Designing a nanobody against intraflagellar transport 80

The target was intraflagellar transport 80 from Deuterostomia, part of the machinery that moves cargo along cilia. The sequence used may cover just one domain.

Target sequence: MRLKISLLKEPKHQELVSCVGWTNAEELYSCSDDHQIVRWNLLTSETSQIVKLSDDIYPIDLHWFPKSLGTRKQTQAESFVLTSSDGKFHLISKLGRVEKSVEAHCGAVLAGRWNYEGTALVTVGEDGQVKIWSKTGMLRSTLAQQGIPVYSVAWDPDSEKVLYTAGKQLIIKPLQPNAKVLQWKAHDGIILKVDWNSVNDLILSAGEDCKYKVWDSYGRLLYNSQPHEHPITSVAWAPDGELFAVGSFHTLRLCDKTGVS

Starting nanobody (VHH, 123 residues): QVQLQESGGGLVQPGGSLRLSCAASGFIFRLSALNWVRQAPGEGREWVSSIGISSEKTYYADSVKGRFTIARDNVKNTLYLLMDSLKSDDTAVYYCARSYGFSPRDISNYLSWGQGTQVTVSS

Predicted structure:
Amino acid sequence: MRLKISLLKEPKHQELVSCVGWTNAEELYSCSDDHQIVRWNLLTSETSQIVKLSDDIYPIDLHWFPKSLGTRKQTQAESFVLTSSDGKFHLISKLGRVEKSVEAHCGAVLAGRWNYEGTALVTVGEDGQVKIWSKTGMLRSTLAQQGIPVYSVAWDPDSEKVLYTAGKQLIIKPLQPNAKVLQWKAHDGIILKVDWNSVNDLILSAGEDCKYKVWDSYGRLLYNSQPHEHPITSVAWAPDGELFAVGSFHTLRLCDKTGVS
Amino acid sequence: QVQLQESGGGLVQPGGSLRLSCAASGFIFRLSALNWVRQAPGEGREWVSSIGISSEKTYYADSVKGRFTIARDNVKNTLYLLMDSLKSDDTAVYYCARSYGFSPRDISNYLSWGQGTQVTVSS
Repeated sequence: MRLKISLLKEPKHQELVSCVGWTNAEELYSCSDDHQIVRWNLLTSETSQIVKLSDDIYPIDLHWFPKSLGTRKQTQAESFVLTSSDGKFHLISKLGRVEKSVEAHCGAVLAGRWNYEGTALVTVGEDGQVKIWSKTGMLRSTLAQQGIPVYSVAWDPDSEKVLYTAGKQLIIKPLQPNAKVLQWKAHDGIILKVDWNSVNDLILSAGEDCKYKVWDSYGRLLYNSQPHEHPITSVAWAPDGELFAVGSFHTLRLCDKTGVS
Repeated sequence: QVQLQESGGGLVQPGGSLRLSCAASGFIFRLSALNWVRQAPGEGREWVSSIGISSEKTYYADSVKGRFTIARDNVKNTLYLLMDSLKSDDTAVYYCARSYGFSPRDISNYLSWGQGTQVTVSS
């Protein structure tokens, strides 16, 4: 099925949108420098403010803590990580209460992602570091140190590898220290966002060459979009892996998993 | 395609003021570190000032500290350099440039450069 959806309502954010993601198959969320997190209902086209953040938090990236299948106690622990430009990430409850703040990187924390199981958090930053944290925010390791900013990061479905950006290249680095690293040139411009869906095992990338691309877990290209008019600032798989969202400036589009919009 | 275009240069008397602007397109402005660099006649390029992704992280060369102010407008995608108390030594072509944010003073690794705008300080 081919879907083209633009955000047709007036923007609910007073400043530029910095991140987009899914809360479920029919809802998206967005955040911006206006200190708001907004939910978008795709069925009704309605929006609502989920959280108003304090004025000293400048969000860059947001990721909901995953629900664990078959674990009843964990379905009630609804929280998310929010990364900010001041070098911190914040663990925030569903109701907007900051439970913990962690000094994580020198310079902006550009992305953060929980693994599928909710046992670890990976963060990346302007300082070029890729860091692994416990679910409670304690540093476990520094997986990598790049000489350039790392803009985006994702876990593989089995939580054994980390995908991250390095300029025009993508890198998949296993947590096991002696395992082979996969690295390839993925775009003709700086890569800004990646996502790796645990259901379809497909990798999505997008960036300043105004393209989005779909890859398999071996780095083989499956779809290469036509260039858009503007850089693509955000991409995210729907949780079921059948759709993904593509964000650029004032637009948000939905595509099926084959990349057709 | 990345584009950086400076404006606001000109001739000014010593002690005067100028505001340089740099209009940017083709990249995500608010996620970029931005810089001013100048080149006086017969000299190499000299780093002047930088601003990080956070507007609170500003850096200045000792030669301009206290006189120049770097600022950014993420809505208009525009970088500014406000120059006060200008001296003849400030005469140069001023370039805006995009960098990775971690090493602002090492201009050899800058990603993109503008064409430059001439600033001339003379009586």

The site spanned strands and loops of the target, mixing hydrophobic residues (Ile60, Ile148, Pro149, Ile190, Leu192) with acidic ones (Asp33, Asp86, Glu126, Asp127, Glu208). Every structure and binding effect described here was computed, not measured. Numbering runs sequentially along each chain, without an antibody scheme.

In the starting nanobody's CDR1, Ile28 lay against target Leu192 and Thr233, Arg30 hydrogen bonded to the backbone of target Ser18, and the Leu31 backbone bonded to target Tyr151. CDR2 placed Ile53 on target Ala108 and Glu126, and Ser54 on target Ser85. In CDR3, Arg98 formed a salt bridge with target Glu208, Tyr100 covered target Ile148 and Pro149, and Phe102 met target Asp127. All changes were in the nanobody, and each variant was built on the running best and compared with it.

1. I28D with I53K ranked far worse than the start. The model could not place this variant with confidence, so only the old contacts offer clues. Both changes put a charge where an isoleucine had supplied nonpolar packing. Burying aspartate against target Leu192 would probably be costly, and any attraction between the new lysine and target Glu126 was not enough to rescue the pair.

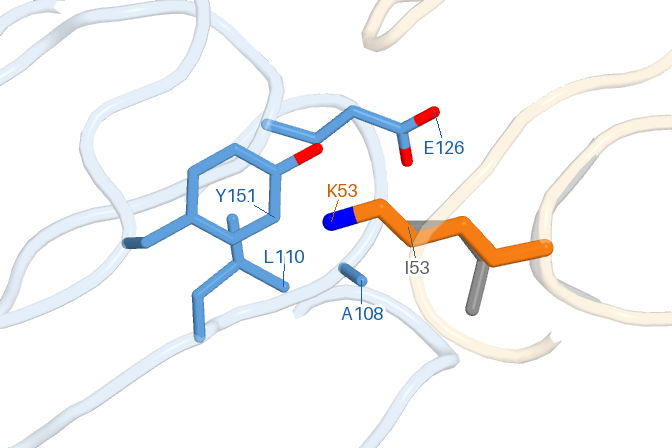
I53K is laid onto the earlier design's pose near target Ala108 and Glu126, with the old side chain gray, the new one orange and target residues blue. Throughout, dashed lines are the polar contacts of just the one model drawn; the text follows the consensus of the predictions, so the two can differ.

2. R98N with G101R was less likely to bind, by the model. No reliable pose emerged. Asparagine, short and neutral, could not replace the salt bridge from Arg98 to target Glu208. Gly101 had only grazed target Glu126 and Pro149, but an arginine there may have crowded the surface or distorted CDR3. The starting design remained the running best.

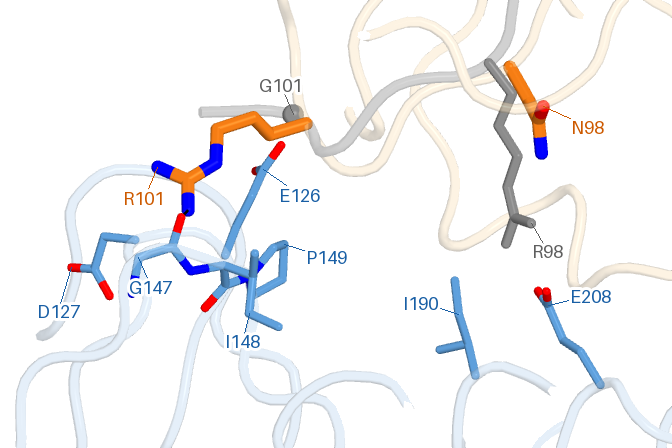
G101R and R98N are shown with target Glu126, Pro149 and Glu208.

3. Y100L with I107L ranked better and became the running best. Leu100 kept the tyrosine's contacts with target Ile148 and Pro149 and also reached target Ile190, while Phe102 picked up target Glu126. Position 107 had no consistent contact before or after. A branched aliphatic side chain plausibly fitted this hydrophobic patch better than a flat ring, although the two changes were not tested apart.

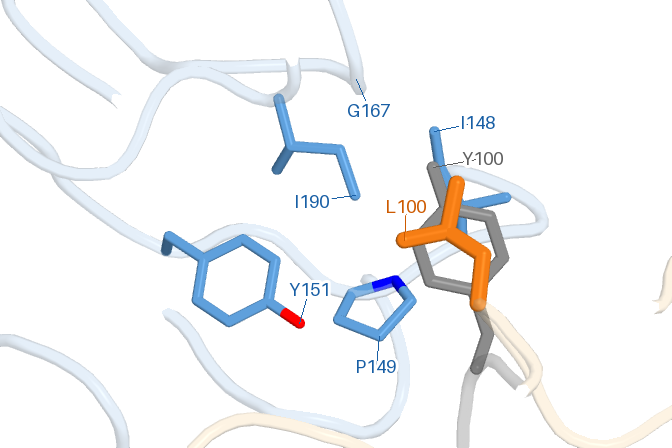
Y100L is shown with target Ile148, Pro149 and Ile190.

4. I28L, S55G and S103D together left the ranking about the same, and the variant was not kept. Ile28 had been touching target Leu192, Pro231 and Thr233. Leucine gave up Pro231 but added a backbone hydrogen bond to target Glu208, and Phe102 gained contact with target Gly147. Positions 55 and 103 had no steady part in the interface in either form. Small gains and losses may have cancelled.

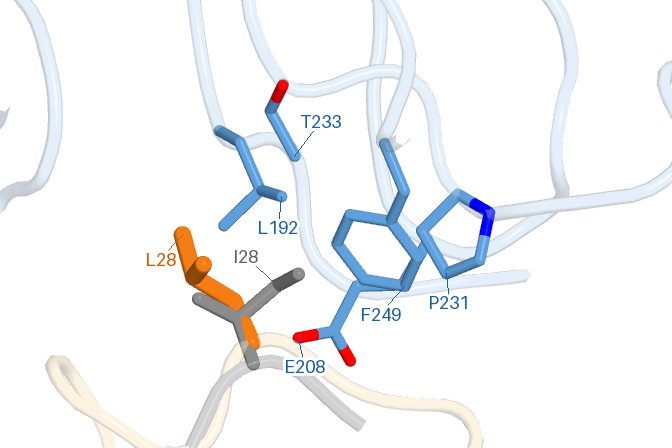
I28L is shown with target Leu192, Glu208, Pro231 and Thr233.

5. With K57T and L100F, the design ranked worse. The shorter threonine lost the contact Lys57 had made with target Gly107. Phe100 still met target Ile148 and Ile190 but traded target Pro149 for Gly167, and Arg30 no longer rested against target Ser18. This fits a preference for leucine over a ring at position 100, though the loss at 57 could also explain it.

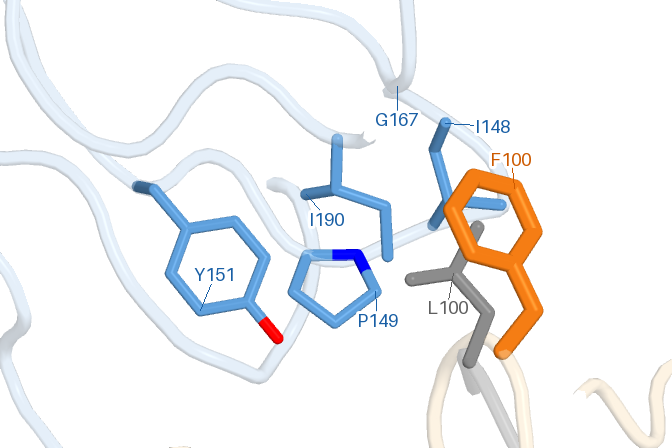
L100F is shown with target Ile148, Pro149, Gly167 and Ile190.

6. I28L with G52K was more likely to bind, by the model, and both were carried forward. The contacts do not explain the gain. Leu28 held target Leu192 but let go of target Pro231 and Thr233, Lys52 only brushed target Glu126 as glycine had, and Arg30 lost its packing against target Ser18. Since I28L also appeared in the neutral variant 4, added positive charge near an acidic loop is a reasonable guess, but G52K was never isolated.

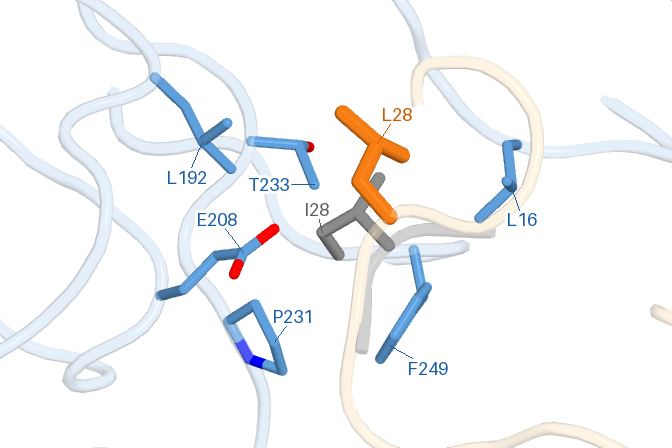
I28L is shown among target Leu16, Leu192, Pro231 and Thr233.

7. R30P, K52Y and S54Y ranked far worse and gave no dependable pose. In the running best, Arg30 formed a salt bridge with target Asp33. Proline removed that charge and would also constrain the CDR1 backbone. Lys52 and Ser54 had made only glancing contact with target Glu126 and Ser85, respectively, and there may have been no room for two tyrosines.

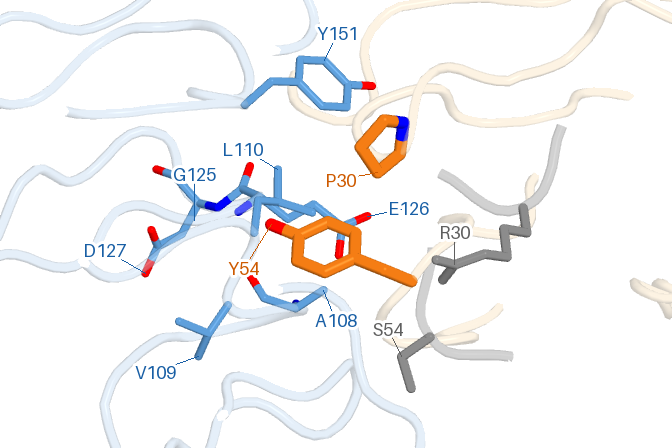
R30P and S54Y are laid onto the earlier design's pose, with target Ala108, Leu110, Glu126 and Tyr151 drawn.

8. L31V, I53N and G101V made binding far less likely, by the model, which could not settle on a placement. Leu31 had rested on target Ile60, with its backbone bonded to target Tyr151, and valine has less reach. Asparagine made position 53 polar where isoleucine had covered target Ala108 and Glu126. Valine at 101, beside target Gly147, Ile148 and Pro149, may have strained a turn suited to glycine. Any of the three could have been responsible.

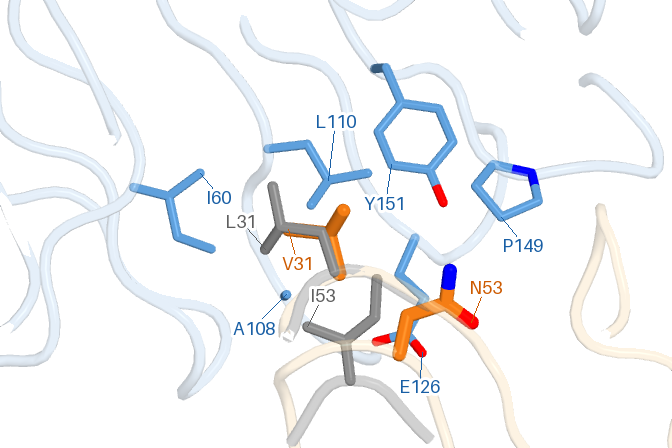
I53N and L31V are laid onto the earlier design's pose near target Ile60, Ala108, Glu126 and Tyr151.

9. The combination of F27G, L28K and L100V ranked far worse. Its pose was uncertain, but each change disturbed existing packing. Glycine removed the ring that had lain against target Glu208 and may have loosened CDR1. Lysine brought a charge to the position facing target Leu192, and valine was perhaps too short to cover target Ile148 and Pro149.

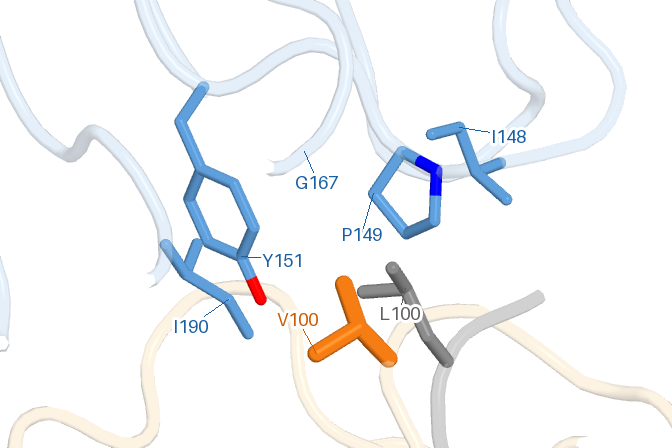
L100V is laid onto the earlier design's pose beside target Ile148, Pro149 and Ile190.

10. R30W with I53L was far less likely to bind, by the model, and could not be placed reliably. Tryptophan is bulky and cannot make arginine's salt bridge to target Asp33, which seems the simpler explanation. Leucine kept position 53 hydrophobic, but its different branching might also have fitted poorly against target Ala108 and Glu126.

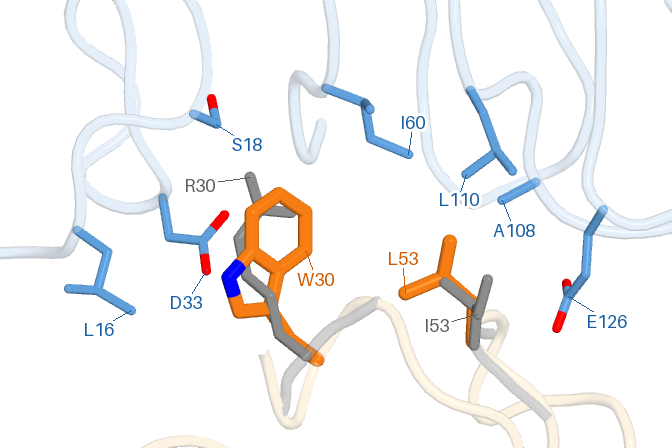
R30W and I53L are shown with target Ser18, Asp33, Ala108 and Glu126.

11. F27T with R30Y ranked far worse, with no trustworthy pose. Threonine offered much less surface than Phe27 had laid against target Glu208, and tyrosine had no positive charge for target Asp33. The repeated losses suggested that Arg30 mattered, although another change accompanied it each time.

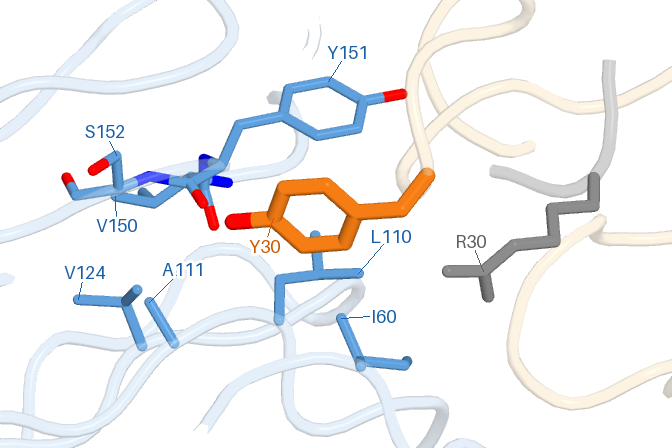
R30Y is laid onto the earlier design's pose, with target Ile60, Leu110 and Tyr151 drawn.

12. After L28N, S54Y and R98I, the model rated binding far less likely and found no clear placement. Asparagine put a polar amide where leucine had met target Leu192, while isoleucine removed the charge paired with target Glu208. Both probably mismatched their surroundings, and tyrosine near target Ser85 may have added crowding. Variant 6 was still the running best.

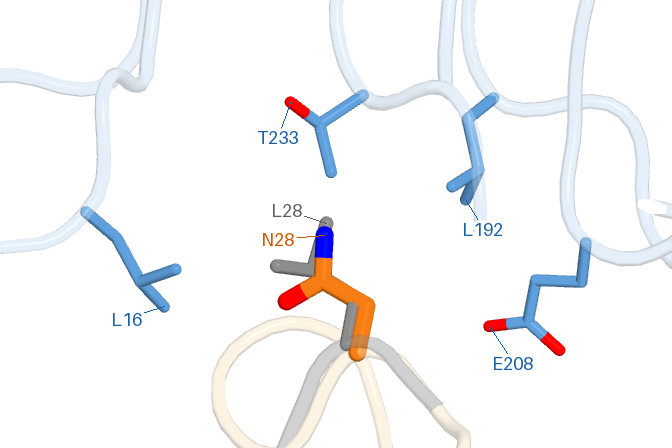
L28N is laid onto the earlier design's pose near target Leu192, Glu208 and Thr233.

13. K57W, F102Y and L111I ranked better, giving a new running best. Lys57 had by then no steady contact, whereas tryptophan lay across target Asp86 and Gly107. Phe102 had touched target Glu126 and Asp127. Tyr102 instead covered target Asp127, Gly128 and Gly147 and hydrogen bonded to the Asp127 backbone. Glycines leave the main chain exposed, which may be why flat rings suited these spots. Ile111 also settled against target Ile190, which leucine had only skimmed, and Ser54 regained firm contact with target Ser85. All three changes added contact, so none can take sole credit.

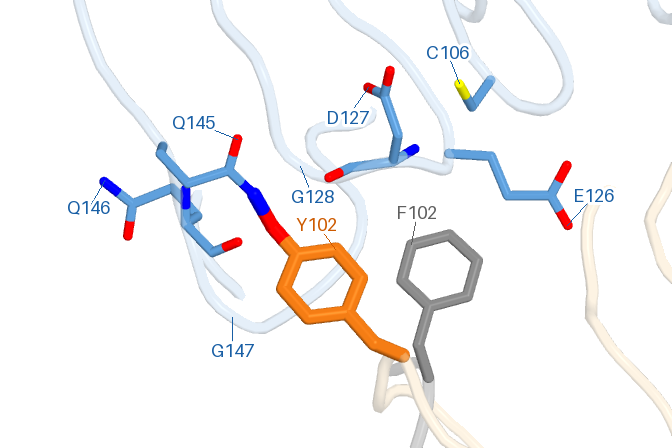
F102Y is shown with target Glu126, Asp127, Gly128 and Gly147.

14. L28D with Y102F ranked worse. Asp28 kept the backbone hydrogen bond that Leu28 had been making to target Glu208, but lost the packing against target Leu192 and brought like charges near each other. Phe102, lacking the hydroxyl, lost the bond to the target Asp127 backbone and shifted from target Gly128 and Gly147 back to Glu126, still touching Asp127. Either loss could account for the drop.

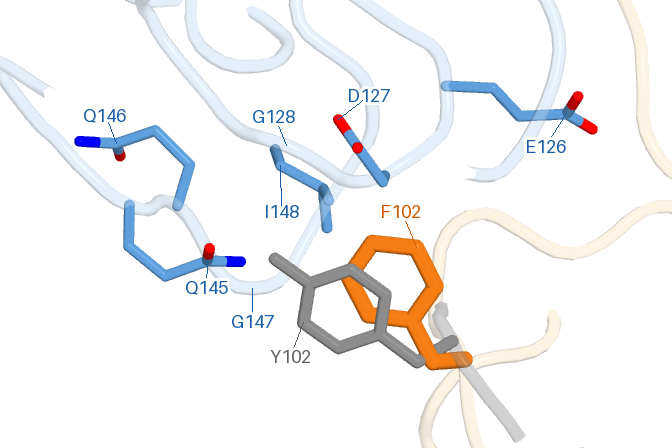
Y102F is shown with target Glu126, Asp127, Gly128 and Gly147.

15. R30L with L100K was far less likely to bind, by the model, and its pose was unresolved. Arg30 had been pairing with target Asp33 and hydrogen bonding to the backbone of target Pro59, neither of which a leucine side chain can do. Lysine at 100 probably paid a penalty for bringing charge to target Ile148, Pro149 and Ile190.

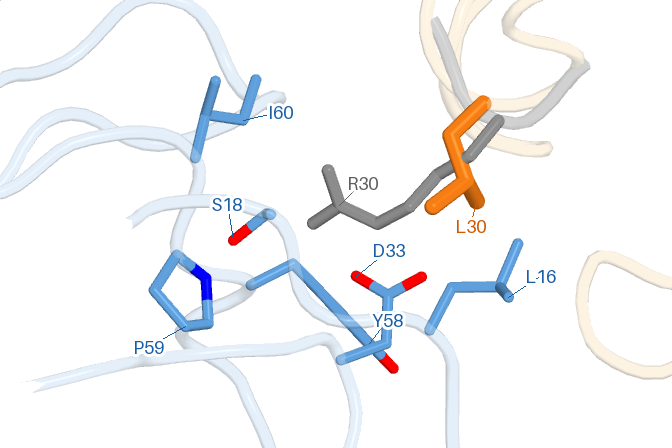
R30L is laid onto the earlier design's pose near target Ser18, Asp33 and Pro59.

The overall best was variant 13, carrying I28L, G52K, K57W, Y100L, F102Y, I107L and L111I. It ranked far better than the start, and its predicted interface was moderately confident.

Final sequence: QVQLQESGGGLVQPGGSLRLSCAASGFLFRLSALNWVRQAPGEGREWVSSIKISSEWTYYADSVKGRFTIARDNVKNTLYLLMDSLKSDDTAVYYCARSLGYSPRDLSNYISWGQGTQVTVSS

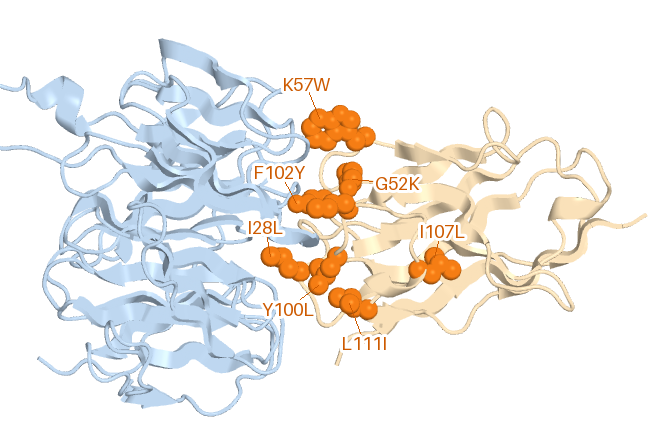
The whole final complex is shown with the target pale blue, the nanobody pale orange and the side chains that differ from the start as orange spheres.

For this target, the predictions favored positive side chains opposite its acids: Arg30 at target Asp33, Arg98 at target Glu208 and, less certainly, Lys52, which ended up against target Glu126. They favored medium-sized aliphatic residues on the nonpolar patches: leucine or isoleucine at 28 for target Leu192, Leu31 for target Ile60, Ile53 for target Ala108, Leu100 for target Ile148, Pro149 and Ile190, and Ile111 also for Ile190. Aromatic rings appeared to suit the glycine-bearing stretches, with Trp57 over target Gly107 and Tyr102 over target Gly128 and Gly147, its hydroxyl bonded to the Asp127 backbone.

The predictions argued against replacing either arginine, putting charged or polar residues at nanobody positions 28 and 53, using lysine, valine or a ring at 100, shrinking Phe27, and enlarging Ser54 or Gly101. Because every variant combined changes, this overall pattern is better supported than the preference at any single position.